Editing a nanobody against a bacterial XRE family transcriptional regulator

Target sequence (possibly a single domain of the regulator): MKDDIKYKLGRNIKIERIRKDITQEEFAEMIDMSLSYISKLEQGLTSPTALVLFKMSKALALPMEEFFKGIDL

Starting nanobody: QVQLQESGGGLVQAGGSLRLSCAASERIRRGTVVGWFRQAPGREREFLAQIILIGDSTYYAESVKDRTTISRDNAKNTVYLEMNNLNADDTGIYFCAARRYRFGQESFEYDYWGQGTQVTVSS

Predicted complex (target, then binder):
């Protein structure tokens, strides 16, 4: 149940990155994170901090709430 | 390796307008920032405008912001610069350049540069 939230968040981040036509490697460089971190995040194996979400929001030009679309509690 | 080519330069009457194009040799990744610069004879290269291709966020030099527009056409890999109300001080070589977006970076250091196009404003 809790792992579903991490998988959904990681999937939403991946979808938005792909929609912007950005590779994982490019995305990692844009927000000063490792490629390994981006890969794990998108697979739902880790959770981003609020600061990382903010960086992703700015890099993708998206409101932070878009990453949580379709995630109900 | 991206190659940039400017076009649309030439002789323009004072009070007139210019519209320059910056064409890329290959598809420009959305994580790219494209900028326009100019250089008058004997002067340092001057930043004019930039566009972040994600979300089309623009930034303009204060000296030209009220008469300048930067835009793009995704389908053609082209970024445009329009400038109105030209005067003799606008004469120079106009360059487009590209760099990667990085969070929190305010640097105008660009990685790839075009060859430039001459704009000459006559009175």
């Amino acid at each position: 149940m809790k792992d579903d939230i991490k998988y959904k968040l990681g999937r939403n981040i991946k979808i938005e990155r792909i929609r912007k036509d950005i590779t994982q490697e490019e995305f990692a460089e844009m927000i000063d994170m490792s490629l390994s971190y981006i890969s794990k995040l998108e697979q739902g194996l880790t959770s981003p901090t609020a600061l990382v979400l903010f960086k992703m929001s700015k890099a993708l030009a998206l409101p932070m709430e878009e990453f949580f679309k379709g995630i109900d509690l | 390796q991206v190659q940039l080519q400017e076009s649309g330069g030439g002789l323009v009457q004072a009070g007139g307008s210019l519209r320059l194009s910056c064409a890329a040799s290959e598809r420009i990744r959305r994580g790219t920032v494209v900028g326009w610069f100019r250089q008058a004879p004997g002067r340092e290269r001057e930043f004019l405008a930039q566009i972040i291709l994600i979300g089309d966020s623009t930034y303009y030099a204060e000296s030209v912001k009220d008469r300048t527009t930067i835009s793009r056409d995704n389908a053609k890999n082209t970024v445009y610069l329009e400038m109105n109300n030209l005067n003799a001080d606008d004469t120079g070589i106009y360059f487009c350049a590209a760099r990667r977006y990085r969070f929190g970076q305010e640097s105008f250091e660009y990685d790839y540069w075009g060859q430039g196009t001459q704009v000459t404003v006559s009175s």

The site on the target combines helical residues (Lys20, Glu26, Glu29, Met30, Phe54, Lys55, Lys58, Ala59, Leu60) with loop residues (Asp21, Ile22, Thr23, Ala61). It offers an acidic patch, several nonpolar side chains and some lysines. Numbering runs sequentially along each chain, with no antibody scheme, and every edit is in the nanobody. Nothing here is measured in a lab: the structures are predicted, and each effect is judged by a computed score for the interface.

Trial 1. Y101W enlarges Tyr101 in CDR3, which rests against the target's Met30 and Ala59. The score puts it about level with the starting design, so it is not kept. Tryptophan holds both contacts and also reaches Lys58, suggesting that there is room for a larger ring, though it brings no clear benefit here.

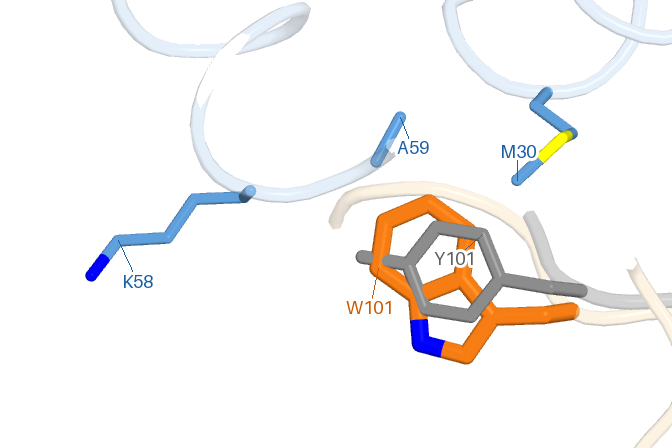
Y101W beside the target's Met30, Lys58 and Ala59, with the old side chain gray, the new one orange and target residues blue. The close-ups each come from a single predicted structure, whose polar contacts are dashed; the discussion ignores those that don't recur across predictions.

Trial 2. R29K changes Arg29 in CDR1, which forms a salt bridge with the target's Glu26 and a hydrogen bond to the Asp21 backbone. By the score, little changes, and arginine stays. Lysine keeps the salt bridge but loses the hydrogen bond, while the nanobody's Arg30 sits near the like charge of the target's Lys20. Positive charge may be the main requirement at position 29.

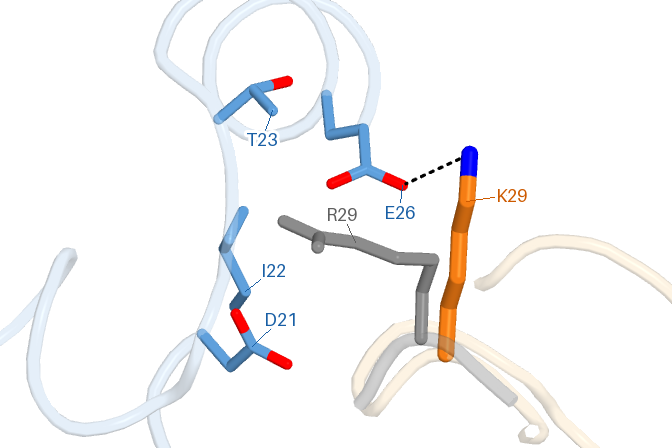
R29K with the target's Asp21, Ile22, Thr23 and Glu26.

Trial 3. Y101E puts an acid in place of the ring that lies against the target's Met30 and Ala59. This is far inferior by the score. The variant cannot be placed on the target with confidence, probably because a charged carboxylate is a poor substitute for a ring on this nonpolar surface.

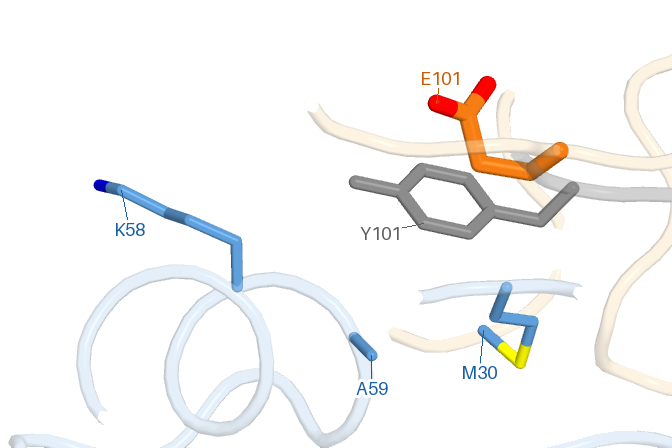
Y101E near the target's Met30, Lys58 and Ala59.

Trial 4. F103D replaces Phe103 in CDR3, whose ring lies against the target's Phe54, Lys55 and Lys58 and whose backbone hydrogen-bonds to that of Met30. The result is far inferior by the score, with no reliable binding arrangement predicted. The lysines might look like partners for an acid, but their hydrocarbon stems, along with Phe54, seem to suit a ring better.

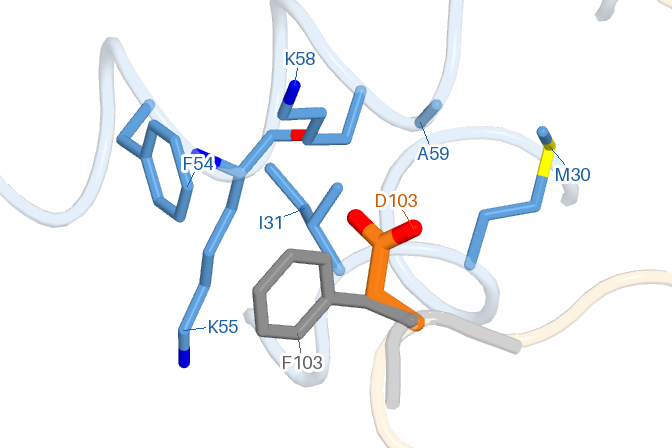
F103D, laid onto the earlier design's pose, with the target's Met30, Phe54, Lys55 and Lys58.

Trial 5. Y101I swaps the tyrosine on the target's Met30 and Ala59 for a branched aliphatic residue. By the score it is far inferior, and its placement is uncertain. Since tryptophan is tolerated and isoleucine is not, the position appears to need a broad aromatic face as well as hydrophobicity.

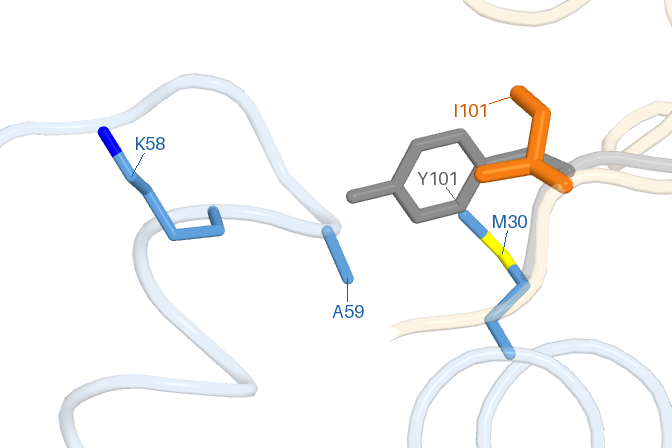
Y101I with the target's Met30, Lys58 and Ala59.

Trial 6. I54A shortens Ile54 in CDR2, which nestles against the target's Lys20, Ile22 and Leu60. The score is essentially unchanged, and the edit is set aside. Alanine only grazes Lys20, Ile22, Met30 and Ala59, so the isoleucine's packing apparently contributes little in this design.

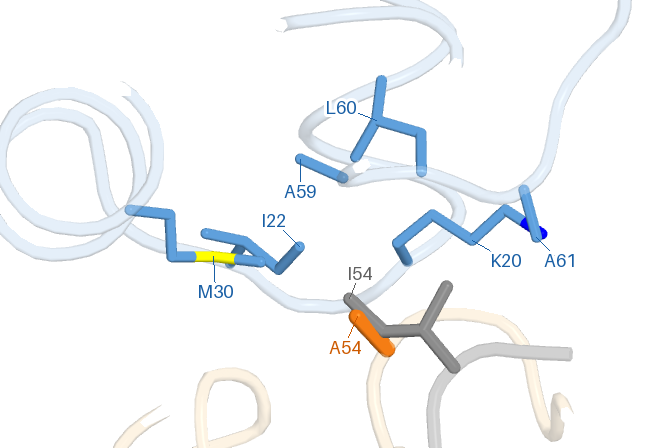
I54A among the target's Lys20, Ile22, Met30, Ala59 and Leu60.

Trial 7. G31W adds a large ring at Gly31 in CDR1, which just brushes the target's Ile22 and Met30. The variant comes out far inferior by the score. No dependable complex is predicted, and a plausible reason is that the gap is too narrow for tryptophan.

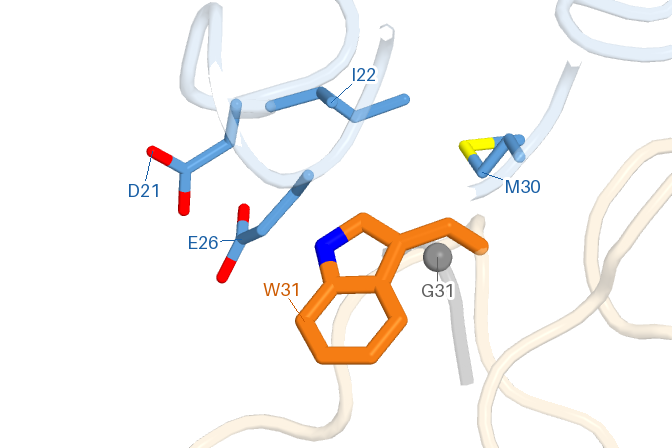
G31W near the target's Asp21, Ile22, Glu26 and Met30.

Trial 8. G31R gives the same glycine, in light contact with the target's Ile22 and Met30, a long positive side chain. It is far inferior by the score and again leaves the docking uncertain. The target's Glu26 and Glu29 are nearby, but any attraction is probably outweighed by the difficulty of fitting arginine in.

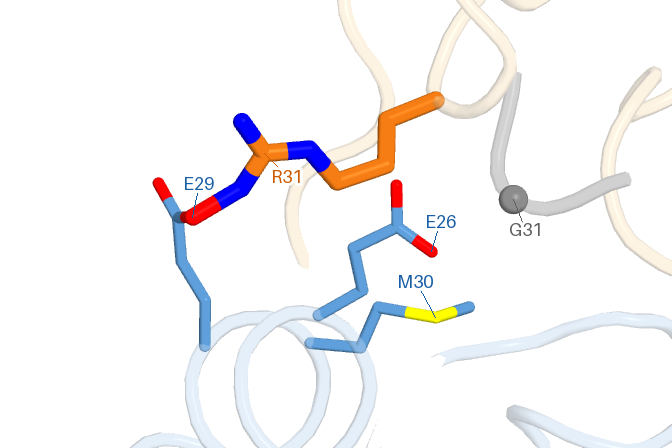
G31R near the target's Glu26, Glu29 and Met30.

Trial 9. I54S puts a small polar residue where isoleucine meets the target's Lys20, Ile22 and Leu60. It roughly ties with the starting design, which stays in place. Residue 54 now hydrogen-bonds to Lys20 through its own backbone, and also to the Ala59 backbone, perhaps offsetting the lost packing. Elsewhere, the nanobody's Arg102 touches the target's Glu29, and its Arg30 sits close to the target's similarly charged Lys20.

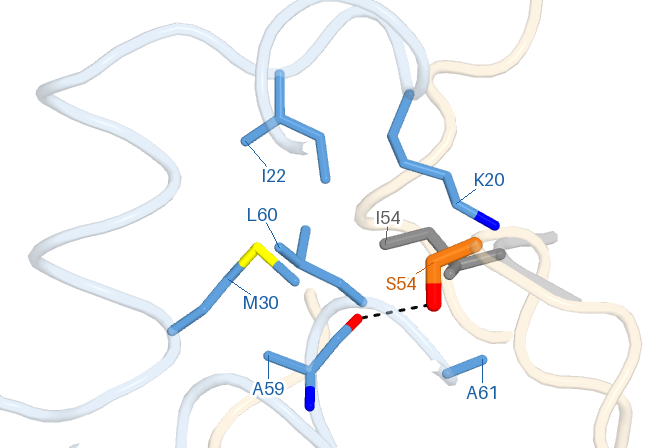
I54S with the target's Lys20, Ile22, Ala59 and Leu60.

Trial 10. D56G removes the side chain of Asp56 in CDR2, which has no lasting contact with the target. The score hardly moves, and the edit is dropped. Glycine makes no steady contact either, as expected of a peripheral position, although the nanobody's Arg30 loses its contact with the target's Lys20.

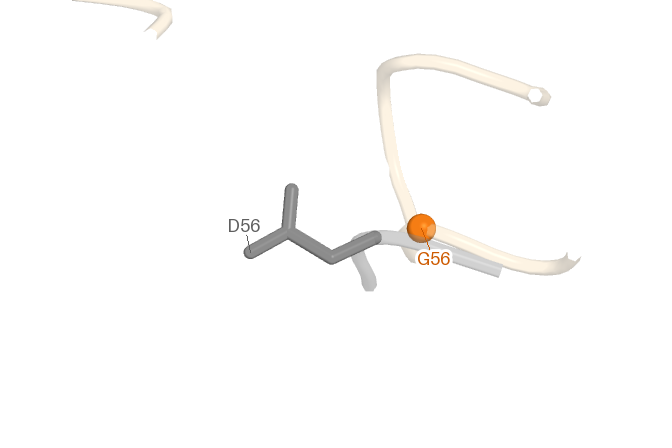
D56G, with no target residue close enough to be drawn.

Trial 11. I52R lengthens Ile52 in CDR2, another residue without a steady target contact. This variant is far superior by the score and becomes the best design so far. Arginine lies against the target's Ala59 and hydrogen-bonds to the backbone of Lys58 and Ala59, while the nanobody's Arg29 gives up some packing with Glu26. The gain likely comes from reach: a long hydrogen-bond donor can meet backbone carbonyls near the end of a helix, which isoleucine cannot do.

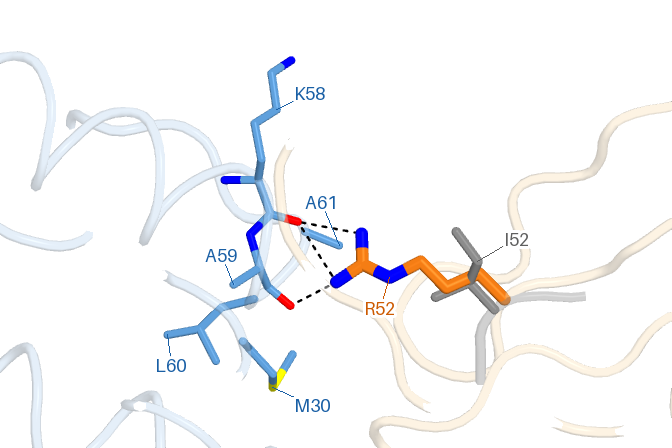
I52R with the target's Lys58, Ala59, Leu60 and Ala61.

Trial 12. Y101W is tried again, now alongside Arg52, with the tyrosine still against the target's Met30 and Ala59. This time it is superior by the score and is carried forward. Tryptophan adds Lys58 just as it did before, so its contacts alone do not explain the difference. Possibly Arg52 steadies the nanobody against Lys58 and Ala59, letting the larger ring pay off.

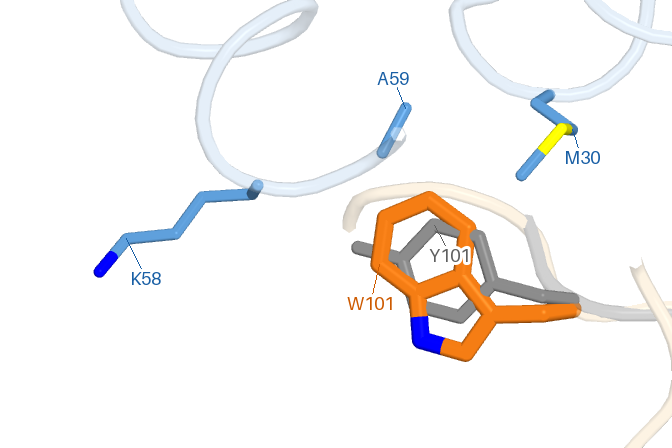
Y101W, in the design carrying Arg52, with the target's Met30, Lys58 and Ala59.

Trial 13. R52G strips away the arginine that bonds to the target's backbone at Lys58 and Ala59. Against the best design so far, it is far inferior by the score. Glycine has no steady contact, and CDR1 changes partners: Arg27 gains links to the target's Asp21 and Glu26, while Arg29 moves from Glu26 to Glu29. These evidently do not compensate, supporting the view that Arg52 is an anchor.

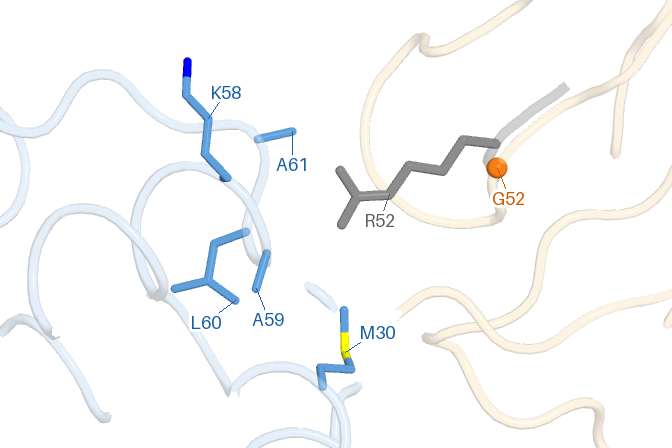
R52G with the target's Lys58, Ala59, Leu60 and Ala61.

Trial 14. I54Q puts a longer, polar side chain at Ile54, which in this design touches the target's Lys20 and Leu60. By the score, the edit is far inferior. Yet glutamine keeps both contacts and adds a hydrogen bond to the Leu60 backbone, and the nanobody's Arg29 and Arg100 gain salt bridges to Asp21 and Glu26, respectively. The contacts do not account for the loss, though the extra length may fit poorly.

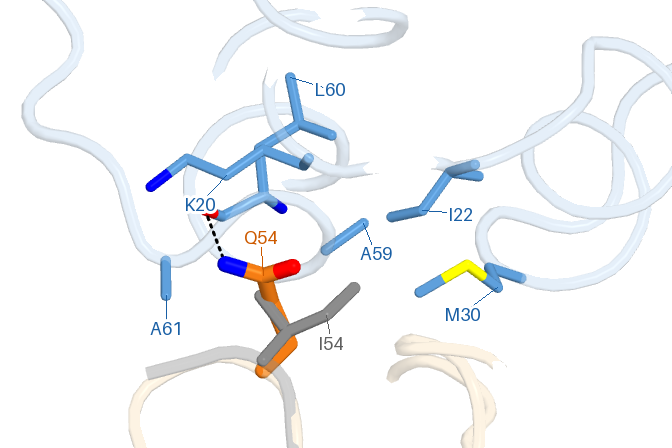
I54Q with the target's Lys20, Ile22, Leu60 and Ala61.

Trial 15. G31N places a compact amide at the glycine that skims the target's Ile22 and Met30. It proves superior by the score and joins Arg52 and Trp101 in the best design so far. Asparagine settles against Glu26 and Met30. The nanobody's Arg29 gains a salt bridge and a hydrogen bond with Asp21, and its Arg30 meets Ile22. Asparagine seems to fill a gap too small for tryptophan or arginine, although those were tested in the starting design.

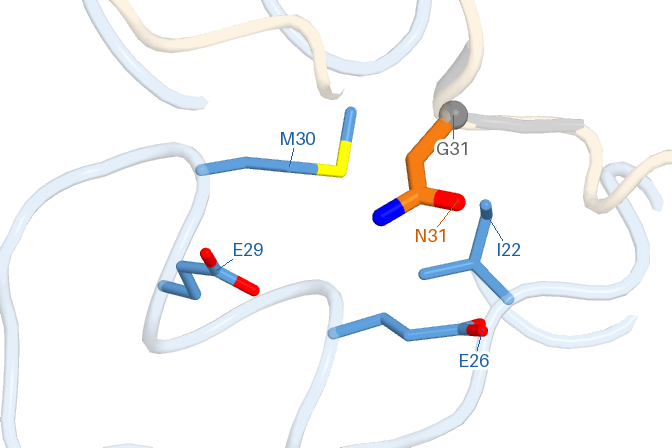
G31N with the target's Ile22, Glu26, Glu29 and Met30.

Trial 16. G55Y adds a ring at Gly55 in CDR2, which has only a glancing contact with the target's Ala61. The score marks it as far inferior. Tyrosine touches Ala59 and Ala61 and hydrogen-bonds to the backbone of Lys58 and Ala59, but the nanobody's Arg52 loses its packing against Ala59. The two side chains may be competing for one spot, or the loop may need glycine's flexibility.

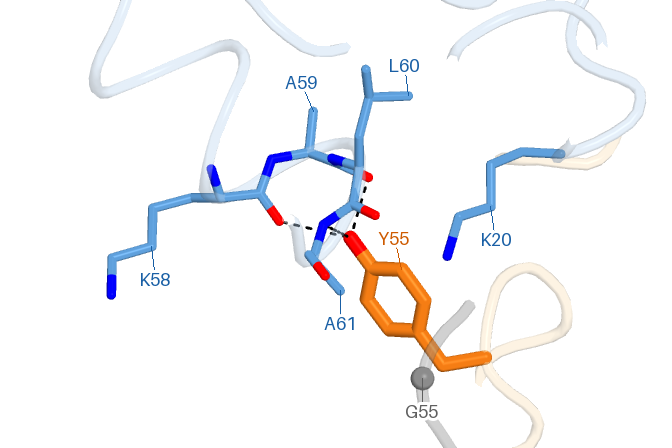
G55Y with the target's Lys58, Ala59, Leu60 and Ala61.

Trial 17. F103Y adds a hydroxyl to the ring lying against the target's Phe54, Lys55 and Lys58. The two versions are about even by the score, so phenylalanine stays. Tyrosine preserves those contacts and the backbone bond to Met30, suggesting that the ring does the work and the hydroxyl is merely tolerated.

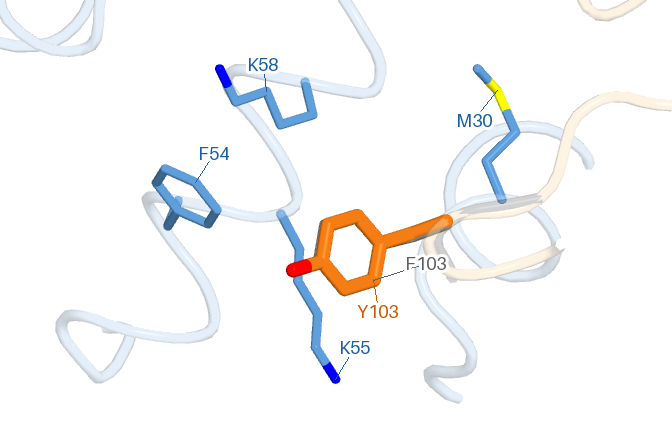
F103Y with the target's Met30, Phe54, Lys55 and Lys58.

Trial 18. I54F makes residue 54 aromatic, at a point where isoleucine touches the target's Lys20, Ile22 and Leu60. This design is far inferior by the score. Phenylalanine trades Ile22 for Ala61, and the nanobody's Arg30 gains a hydrogen bond to the Lys20 backbone. Taken with glutamine, and with the tolerance of alanine and serine in the starting design, this points to limited room.

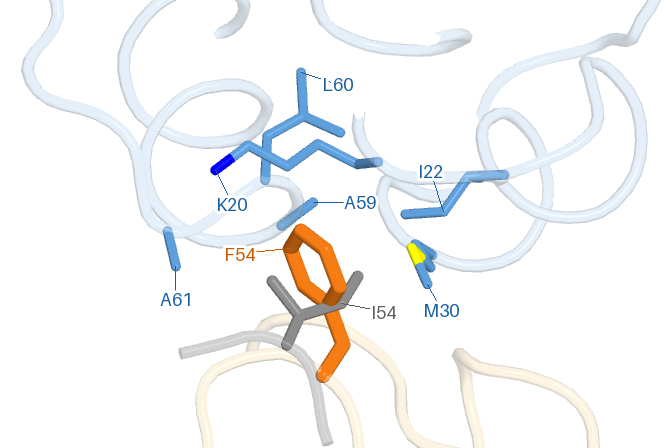
I54F with the target's Lys20, Ile22, Leu60 and Ala61.

Trial 19. R52Y substitutes a ring for the arginine that rests on the target's Ala59 and bonds to the Lys58 and Ala59 backbone. It is inferior by the score, and arginine stays. Tyrosine keeps both interactions with Ala59 but misses Lys58. In CDR1, Arg30 loses the target's Ile22 and Asn31 loses Glu26. Tyrosine probably reproduces only part of the arginine's hold.

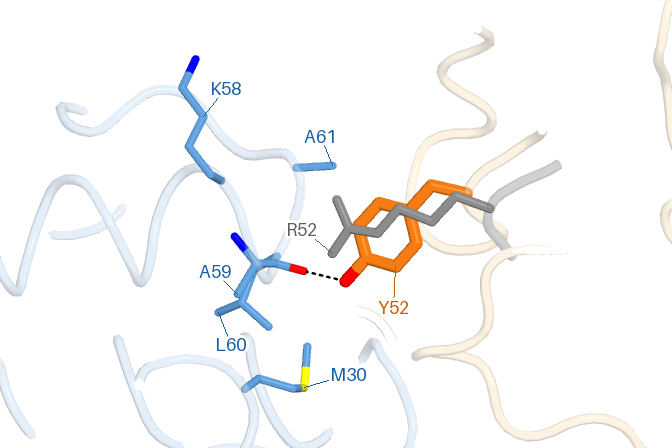
R52Y with the target's Lys58, Ala59, Leu60 and Ala61.

The best design overall comes from trial 15 and carries G31N, I52R and Y101W. It is far superior to the start by the score, and its interface is predicted with confidence, though whether it really binds is unknown.

Final nanobody: QVQLQESGGGLVQAGGSLRLSCAASERIRRNTVVGWFRQAPGREREFLAQIRLIGDSTYYAESVKDRTTISRDNAKNTVYLEMNNLNADDTGIYFCAARRWRFGQESFEYDYWGQGTQVTVSS

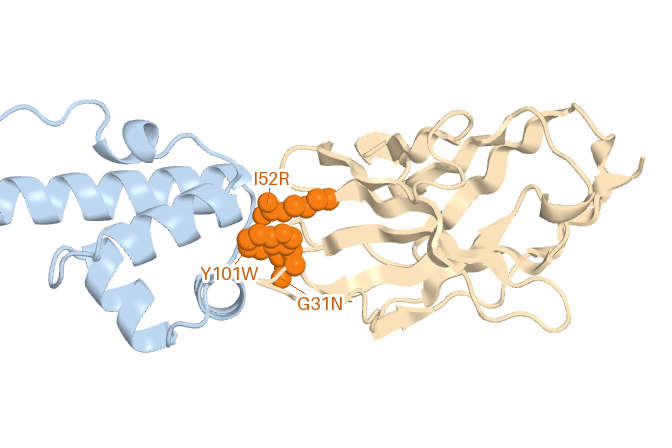
The whole final complex, with the target pale blue, the nanobody pale orange and the side chains that differ from the start as orange spheres.

The predictions favor a binder that covers the target's nonpolar surface with two CDR3 rings. Position 101 wants an aromatic residue over Met30, Lys58 and Ala59, with tryptophan preferred once Arg52 is present. Position 103 takes phenylalanine or tyrosine against Phe54, Lys55 and Lys58. In CDR2, position 52 wants a long hydrogen-bond donor that reaches the target's backbone at Lys58 and Ala59, and arginine is the best of those tried.

In CDR1, the predictions favor a compact asparagine at position 31, against the target's Glu26 and Met30. Positive side chains face the acidic patch: the nanobody's Arg29 pairs with Asp21 and Glu26, and its Arg100 and Arg102 pair with Glu29, although those two positions were never edited. Position 54, beside the target's Lys20, Ile22 and Leu60, appears to suit isoleucine or something smaller.

The predictions argue against acids at 101 or 103, isoleucine at 101, tryptophan or arginine at 31, glutamine or phenylalanine at 54, tyrosine at 55, and giving up Arg52. Extra contacts alone are a poor guide, since several edits add hydrogen bonds and still leave the design far inferior by the score.